# Fitting a Minibinder to Bacterial Single-Stranded DNA-Binding Protein

A phenylalanine, set between a glutamate and a run of leucines, is the only aromatic residue at our site on the target, bacterial single-stranded DNA-binding protein. Facing it is a 63-residue minibinder. Every structure and binding outcome here comes from prediction rather than measurement.

Target sequence: MNAMKNRVQLIGNLGKDPEVRAIDNGNKMARMSIATSETYQNNKGEKVTDTQWHTVVAWGKTAELVEKLLTKGSEVALEGKLVNRSYTDKDGQKKFITEVVAQEFLLLTKKTA

Starting binder: SYMAVARRTARFLERYFADRGGRALSIVLEHEDDDYAEFAITMRIDGRRETYYLYIPDRNHHR

Structure prediction before any mutation:
Amino acid sequence: MNAMKNRVQLIGNLGKDPEVRAIDNGNKMARMSIATSETYQNNKGEKVTDTQWHTVVAWGKTAELVEKLLTKGSEVALEGKLVNRSYTDKDGQKKFITEVVAQEFLLLTKKTA
Amino acid sequence: SYMAVARRTARFLERYFADRGGRALSIVLEHEDDDYAEFAITMRIDGRRETYYLYIPDRNHHR
């Protein structure tokens, strides 16, 4: 197995509480919207912040842990893989999306007593 | 193994906090069952101890 072929690391914050749904035989799926931000100086010396939003999904036990441990604003470092999928929308159009499937995560939000 | 992931995570934390003198002090397995492992990773950052928690639900942790 060559995990290096498809490996994504994201470090950022949840924009809202995870959306959790029951799937097959009571297994869970959790969907997260995670913001990653970069700050740099432009050619005029001004600080600019660029924020990107990523759809991250978790399945099974990972989804259960996400539901239990993460909320809006939680900061995480996660690793996973890119998954390309398609679906048919309300108008019958086939759409393609790319999501990150989370495999493990590090909770960076500290618990202050 | 779960410990290999935890060690890589400790090295990541040292890099992530490098500008604040980040150093990993300990890695402690807090929970393990058939479904997942939880590690507490204690860091020294800016001369203070901080603990971060790693969750590994996937049994295939080769990298």
């Amino acid at each position: 197995m060559n995990a290096m072929k498809n490996r994504v690391q994201l470090i950022g914050n949840l924009g809202k509480d995870p959306e959790v749904r029951a799937i097959d035989n009571g297994n869970k799926m959790a969907r997260m919207s995670i913001a990653t931000s970069e700050t740099y100086q432009n050619n005029k010396g001004e600080k600019v912040t660029d924020t990107q939003w990523h759809t991250v999904v978790a399945w099974g036990k990972t989804a259960e842990l996400v539901e239990k441990l993460l909320t809006k604003g939680s900061e995480v470092a996660l690793e996973g893989k890119l998954v390309n999928r398609s679906y048919t929308d309300k108008d019958g159009q086939k759409k393609f999306i790319t999501e990150v499937v989370a495999q493990e995560f590090l909770l960076l939000t500290k618990k202050t007593a | 193994s779960y410990m290999a992931v935890a060690r890589r995570t400790a090295r990541f934390l040292e890099r992530y906090f490098a500008d604040r003198g980040g150093r990993a002090l300990s890695i402690v397995l807090e929970h393990e069952d058939d479904d997942y492992a939880e590690f507490a990773i204690t860091m020294r950052i800016d001369g203070r101890r901080e603990t971060y928690y790693l969750y590994i639900p996937d049994r295939n942790h080769h990298r």

Each variant carries a mutation in the binder and is compared with the template, the best design so far.

## 1. D58Q

Does D58Q confer improved recognition of the target?

Result: No; predicted recognition is unaffected. Neither aspartate nor glutamine makes lasting contact with the target from this loop position, so the template stays.

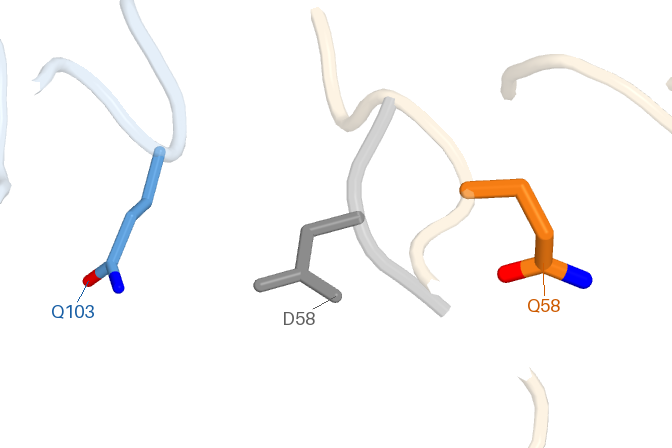
D58Q is shown near target Q103, with the old side chain gray, the new one orange and the target blue. Each close-up shows one of several predicted models, with close polar atoms joined by dashes; a bond that most other predictions lack is treated as absent in the text.

## 2. E50D

Is E50D likely to make the binder stickier?

Result: No, likely unchanged. On strand 3, glutamate only grazes target K110, while the shorter aspartate forms a salt bridge with it. Such pairs compete with water, which may explain the lack of benefit. We keep glutamate.

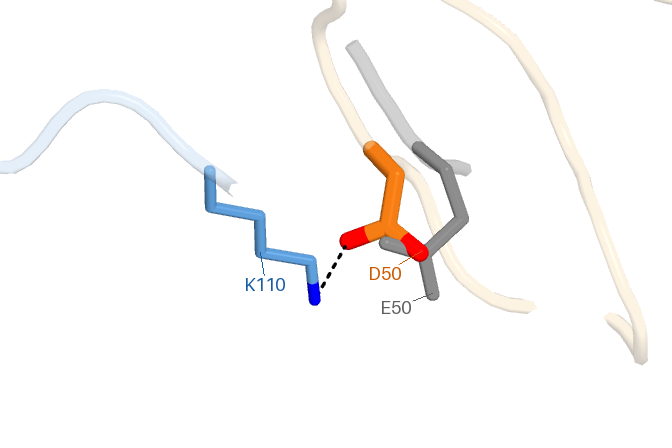
E50D is shown with target K110.

## 3. D35S

What does D35S do to binding?

Result: It strengthens predicted binding, and S35 enters the template. Both aspartate and serine rest against target K61 from a binder loop. The contacts do not explain why a small, neutral residue does better than an acid beside this lysine.

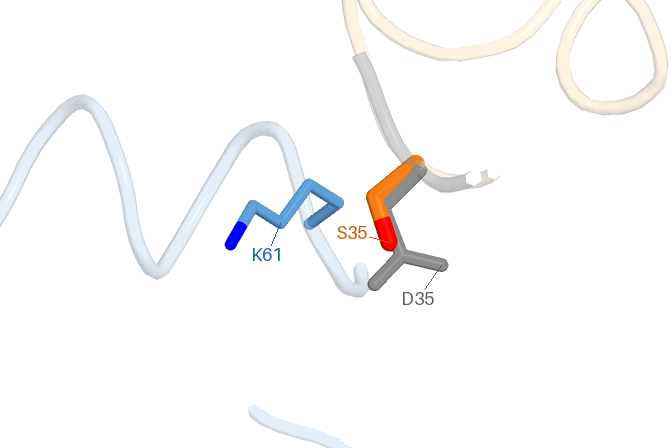
D35S is shown with target K61.

## 4. F12M

Can you tell me whether F12M improves or worsens binding?

Result: It improves predicted binding, and M12 is carried forward. Phenylalanine on helix 1 presses against target I11, A77 and L106, whereas methionine merely brushes target Q9, I11 and A77.

Elsewhere, however, binder V5, Y52 and Y55 gain packing against target E104, L106 and L107, respectively. Perhaps trading a rigid ring for a flexible chain lets the surrounding interface settle closer.

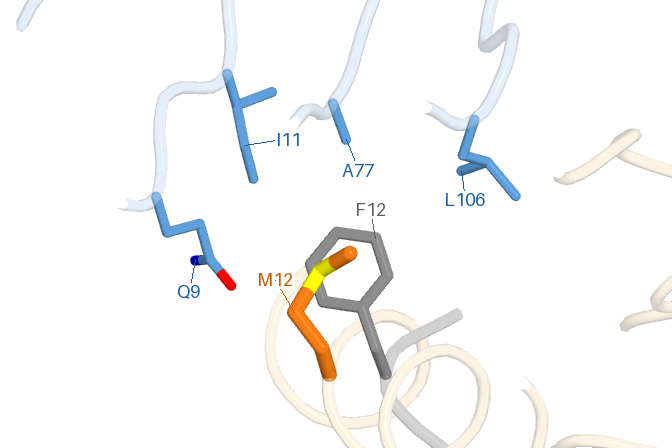
F12M is shown with target Q9, I11, A77 and L106.

## 5. Y52F

Does Y52F confer improved recognition?

Result: No; modelled recognition is about the same, and the template stands. Either ring on strand 3 lies against target L106 and L108, suggesting that the tyrosine hydroxyl adds little.

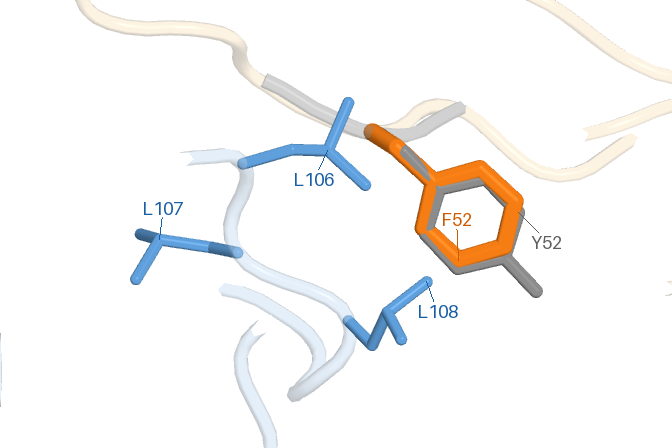
Y52F is shown with target L106, L107 and L108.

## 6. Y16A

Is Y16A likely to make the binder stickier?

Result: No, it is predicted to be far less sticky. Tyrosine reaches from helix 1 to pack against target I11 and hydrogen-bond to target E75. Alanine loses the bond and scarcely reaches I11. Ring and hydroxyl may both matter, but this variant removes them together. We keep Y16.

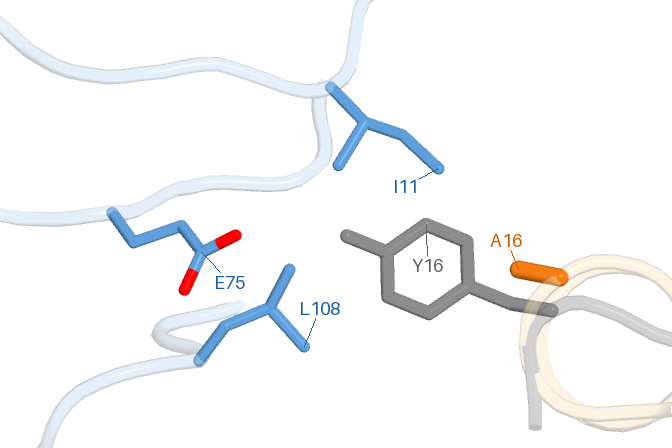
Y16A is shown with target I11, E75 and L108.

## 7. R8H

What does R8H do to binding?

Result: Nothing notable; computed binding holds steady. Arginine on helix 1 forms salt bridges with target E79 and E104 but sits near the target's positive R7. Histidine, usually neutral, simply hydrogen-bonds to E79. Lost attraction and relieved repulsion may cancel. The template retains arginine.

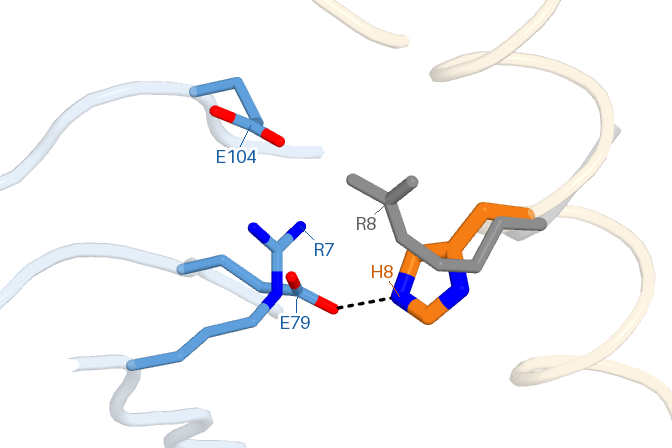
R8H is shown with target R7, E79 and E104.

## 8. Y55R

Can you tell me whether Y55R improves or worsens binding?

Result: It greatly worsens predicted binding. Tyrosine on strand 3 nestles among target L65, L69, F105 and L107, pairs its backbone with that of F105, and hydrogen-bonds to target K111.

With arginine, the binder cannot be placed reliably, so its new contacts are unknown. A charged side chain probably suits this hydrophobic patch poorly. Y55 stays.

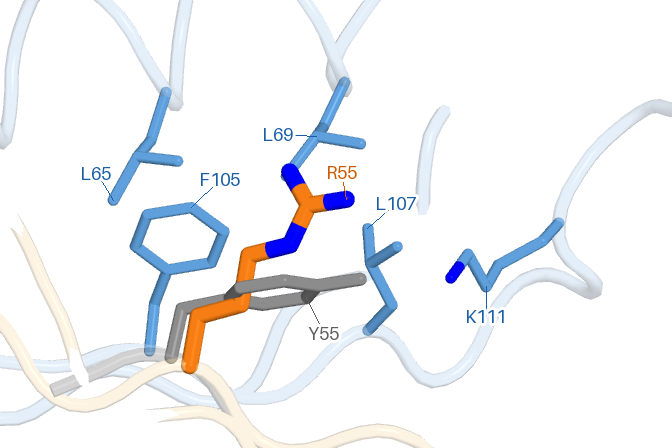
The Y55R variant is laid onto the template's pose, with target L65, L69, F105, L107 and K111.

## 9. P57V

Does P57V confer improved recognition?

Result: No, predicted recognition worsens. Proline on strand 3 contacts target T62 and E104. Valine contacts target K61 and T62 instead, and binder R59 loses its salt bridge to E104. Proline's constrained backbone may help aim this segment toward that glutamate, and we keep it.

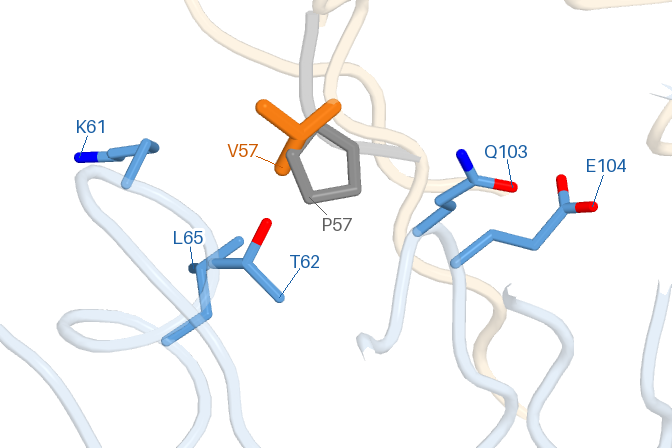
P57V is shown with target K61, T62, L65, Q103 and E104.

## 10. E38A

Is E38A likely to make the binder stickier?

Result: No, expected binding is unchanged, as is the template. Glutamate on strand 2 forms a salt bridge with target K111, while alanine finds no regular partner. Binder Y55 also loses its packing against target L107 and its hydrogen bond to K111. These particular contacts therefore seem dispensable.

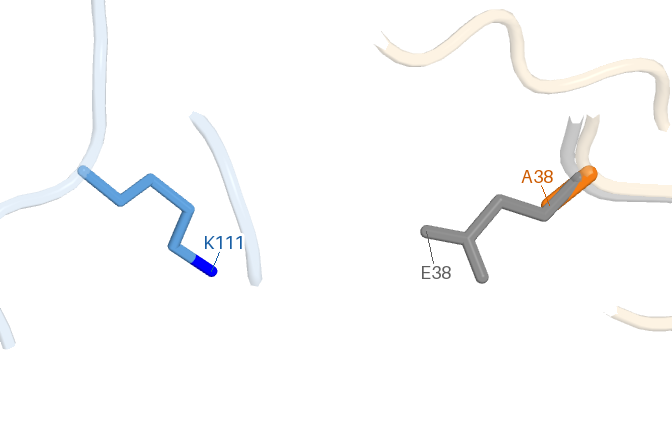
E38A is shown with target K111.

## 11. L13V

What does L13V do to binding?

Result: Nothing notable in the prediction. The shorter valine on helix 1 nearly loses leucine's contact with target L106. Binder Y16 gains packing against target L108, while binder Y55 loses it against target L107. The shifts may offset each other, and leucine remains.

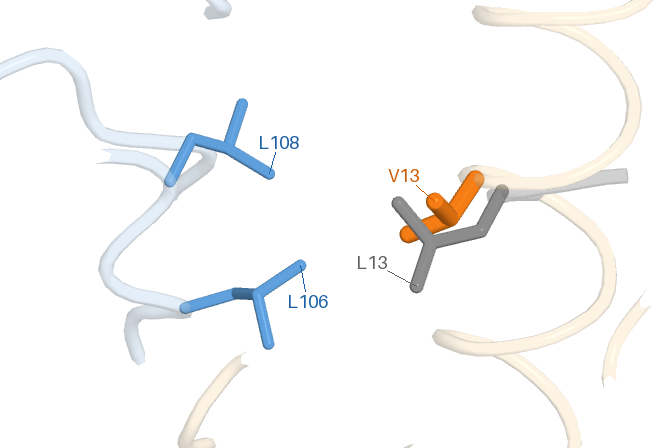
L13V is shown with target L106 and L108.

## 12. T9F

Can you tell me whether T9F improves or worsens binding?

Result: It improves modelled binding, and F9 joins the template. Threonine on helix 1 touches only target L106. Phenylalanine spreads across target A77, L78, E79, E104, F105 and L106, plausibly shielding more nonpolar surface from water.

Nearby, binder R8 gains packing against target R7 and E79, as does binder M12 against target Q9. The improvement comes despite losses: R8 gives up its salt bridge to target E104, and target K111 loses its salt bridge with binder E38 and its packing with binder Y53.

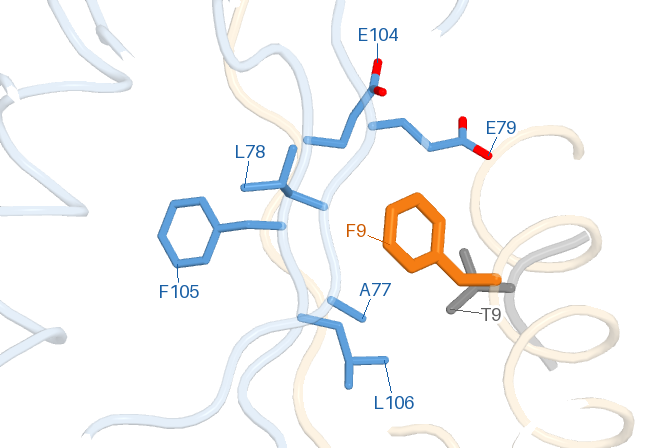
T9F is shown with target A77, L78, E79, E104, F105 and L106.

## 13. E30K

Does E30K confer improved recognition?

Result: No; computed recognition is unaffected. Neither charge engages the target from this strand 1 position. Binder E38, Y53 and Y55 pick up contacts with target K111, and binder R8 stops packing against target R7, without evident net effect. The template stands.

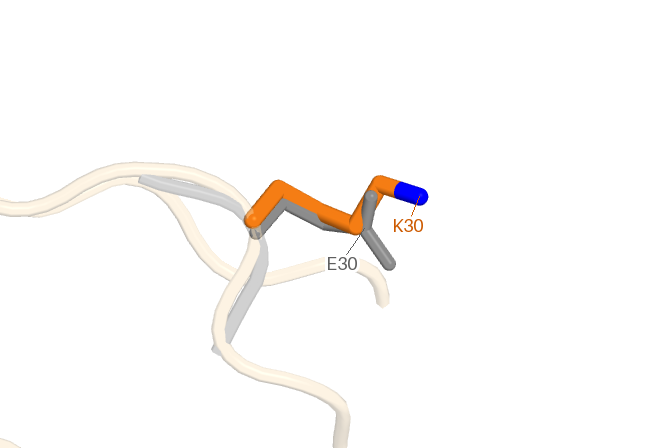
E30K is shown with no target residue close enough to draw.

## 14. Y52F

With F9 in place, is Y52F likely to make the binder stickier?

Result: No, likely unchanged in this model too. Both rings still cover target L106 and L108. Binder E38 and Y53 regain contact with target K111, which again appears to matter little. We keep tyrosine.

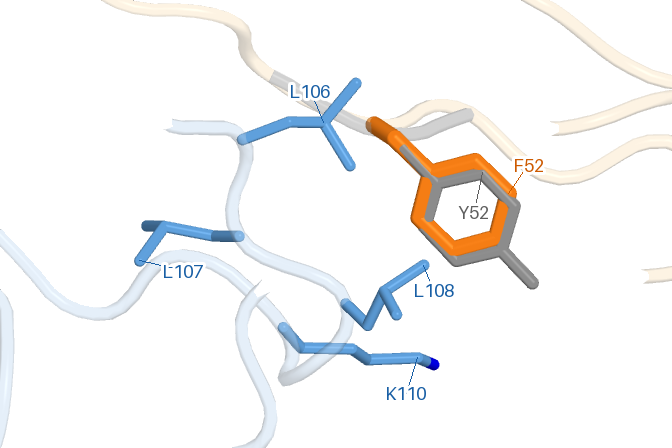
Y52F is shown with target L106, L107, L108 and K110.

## 15. H61W

What does H61W do to binding?

Result: Nothing notable; predicted binding holds steady. Neither histidine nor tryptophan in this binder loop settles against the target, so the larger ring presumably has nothing to cover. Histidine stays.

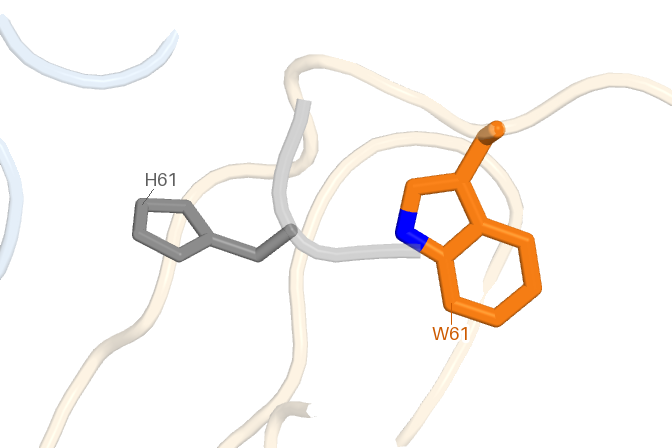
H61W is shown with the old binder laid onto the new pose and no target residue close enough to draw.

## 16. F39Y

Can you tell me whether F39Y improves or worsens binding?

Result: Neither; the prediction looks neutral. With or without a hydroxyl, this strand 2 ring makes no consistent target contact. The template is unchanged.

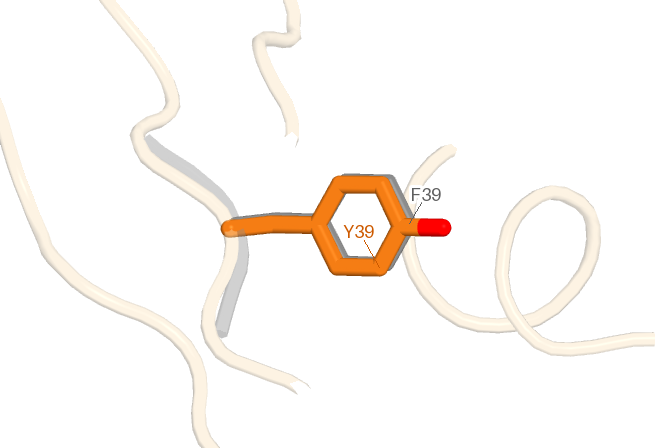
F39Y is shown with no target residue near enough to include.

## What the target wants

The best design is variant 12, which combines D35S, F12M and T9F. It is predicted to bind far better than the starting binder, and its interface is modelled with confidence.

Final binder: SYMAVARRFARMLERYFADRGGRALSIVLEHEDDSYAEFAITMRIDGRRETYYLYIPDRNHHR

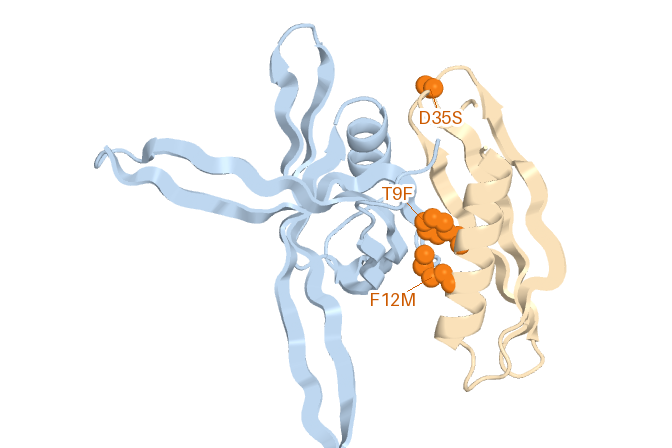
The final complex shows the target in pale blue and the binder in pale orange, with side chains that differ from the start as orange spheres.

The predictions favor a binder that holds the target with both a strand and a helix. On strand 3, binder Y53 and Y55 form backbone hydrogen bonds with target L107 and F105, respectively. The favored side chains are tyrosine at 55 for the hydrophobic patch around target L65 and L69, proline at 57, and either tyrosine or phenylalanine at 52.

On helix 1, they favor a broad aromatic ring at 9, flexible methionine over phenylalanine at 12, and a tyrosine at 16 that reaches both target I11 and E75. At binder loop position 35, serine is preferred to aspartate.

Adjusting salt bridges or mutating positions out of contact with the target brings little computed benefit. The changes to avoid are shrinking binder Y16 to alanine, putting charged arginine in place of Y55, and exchanging P57 for valine.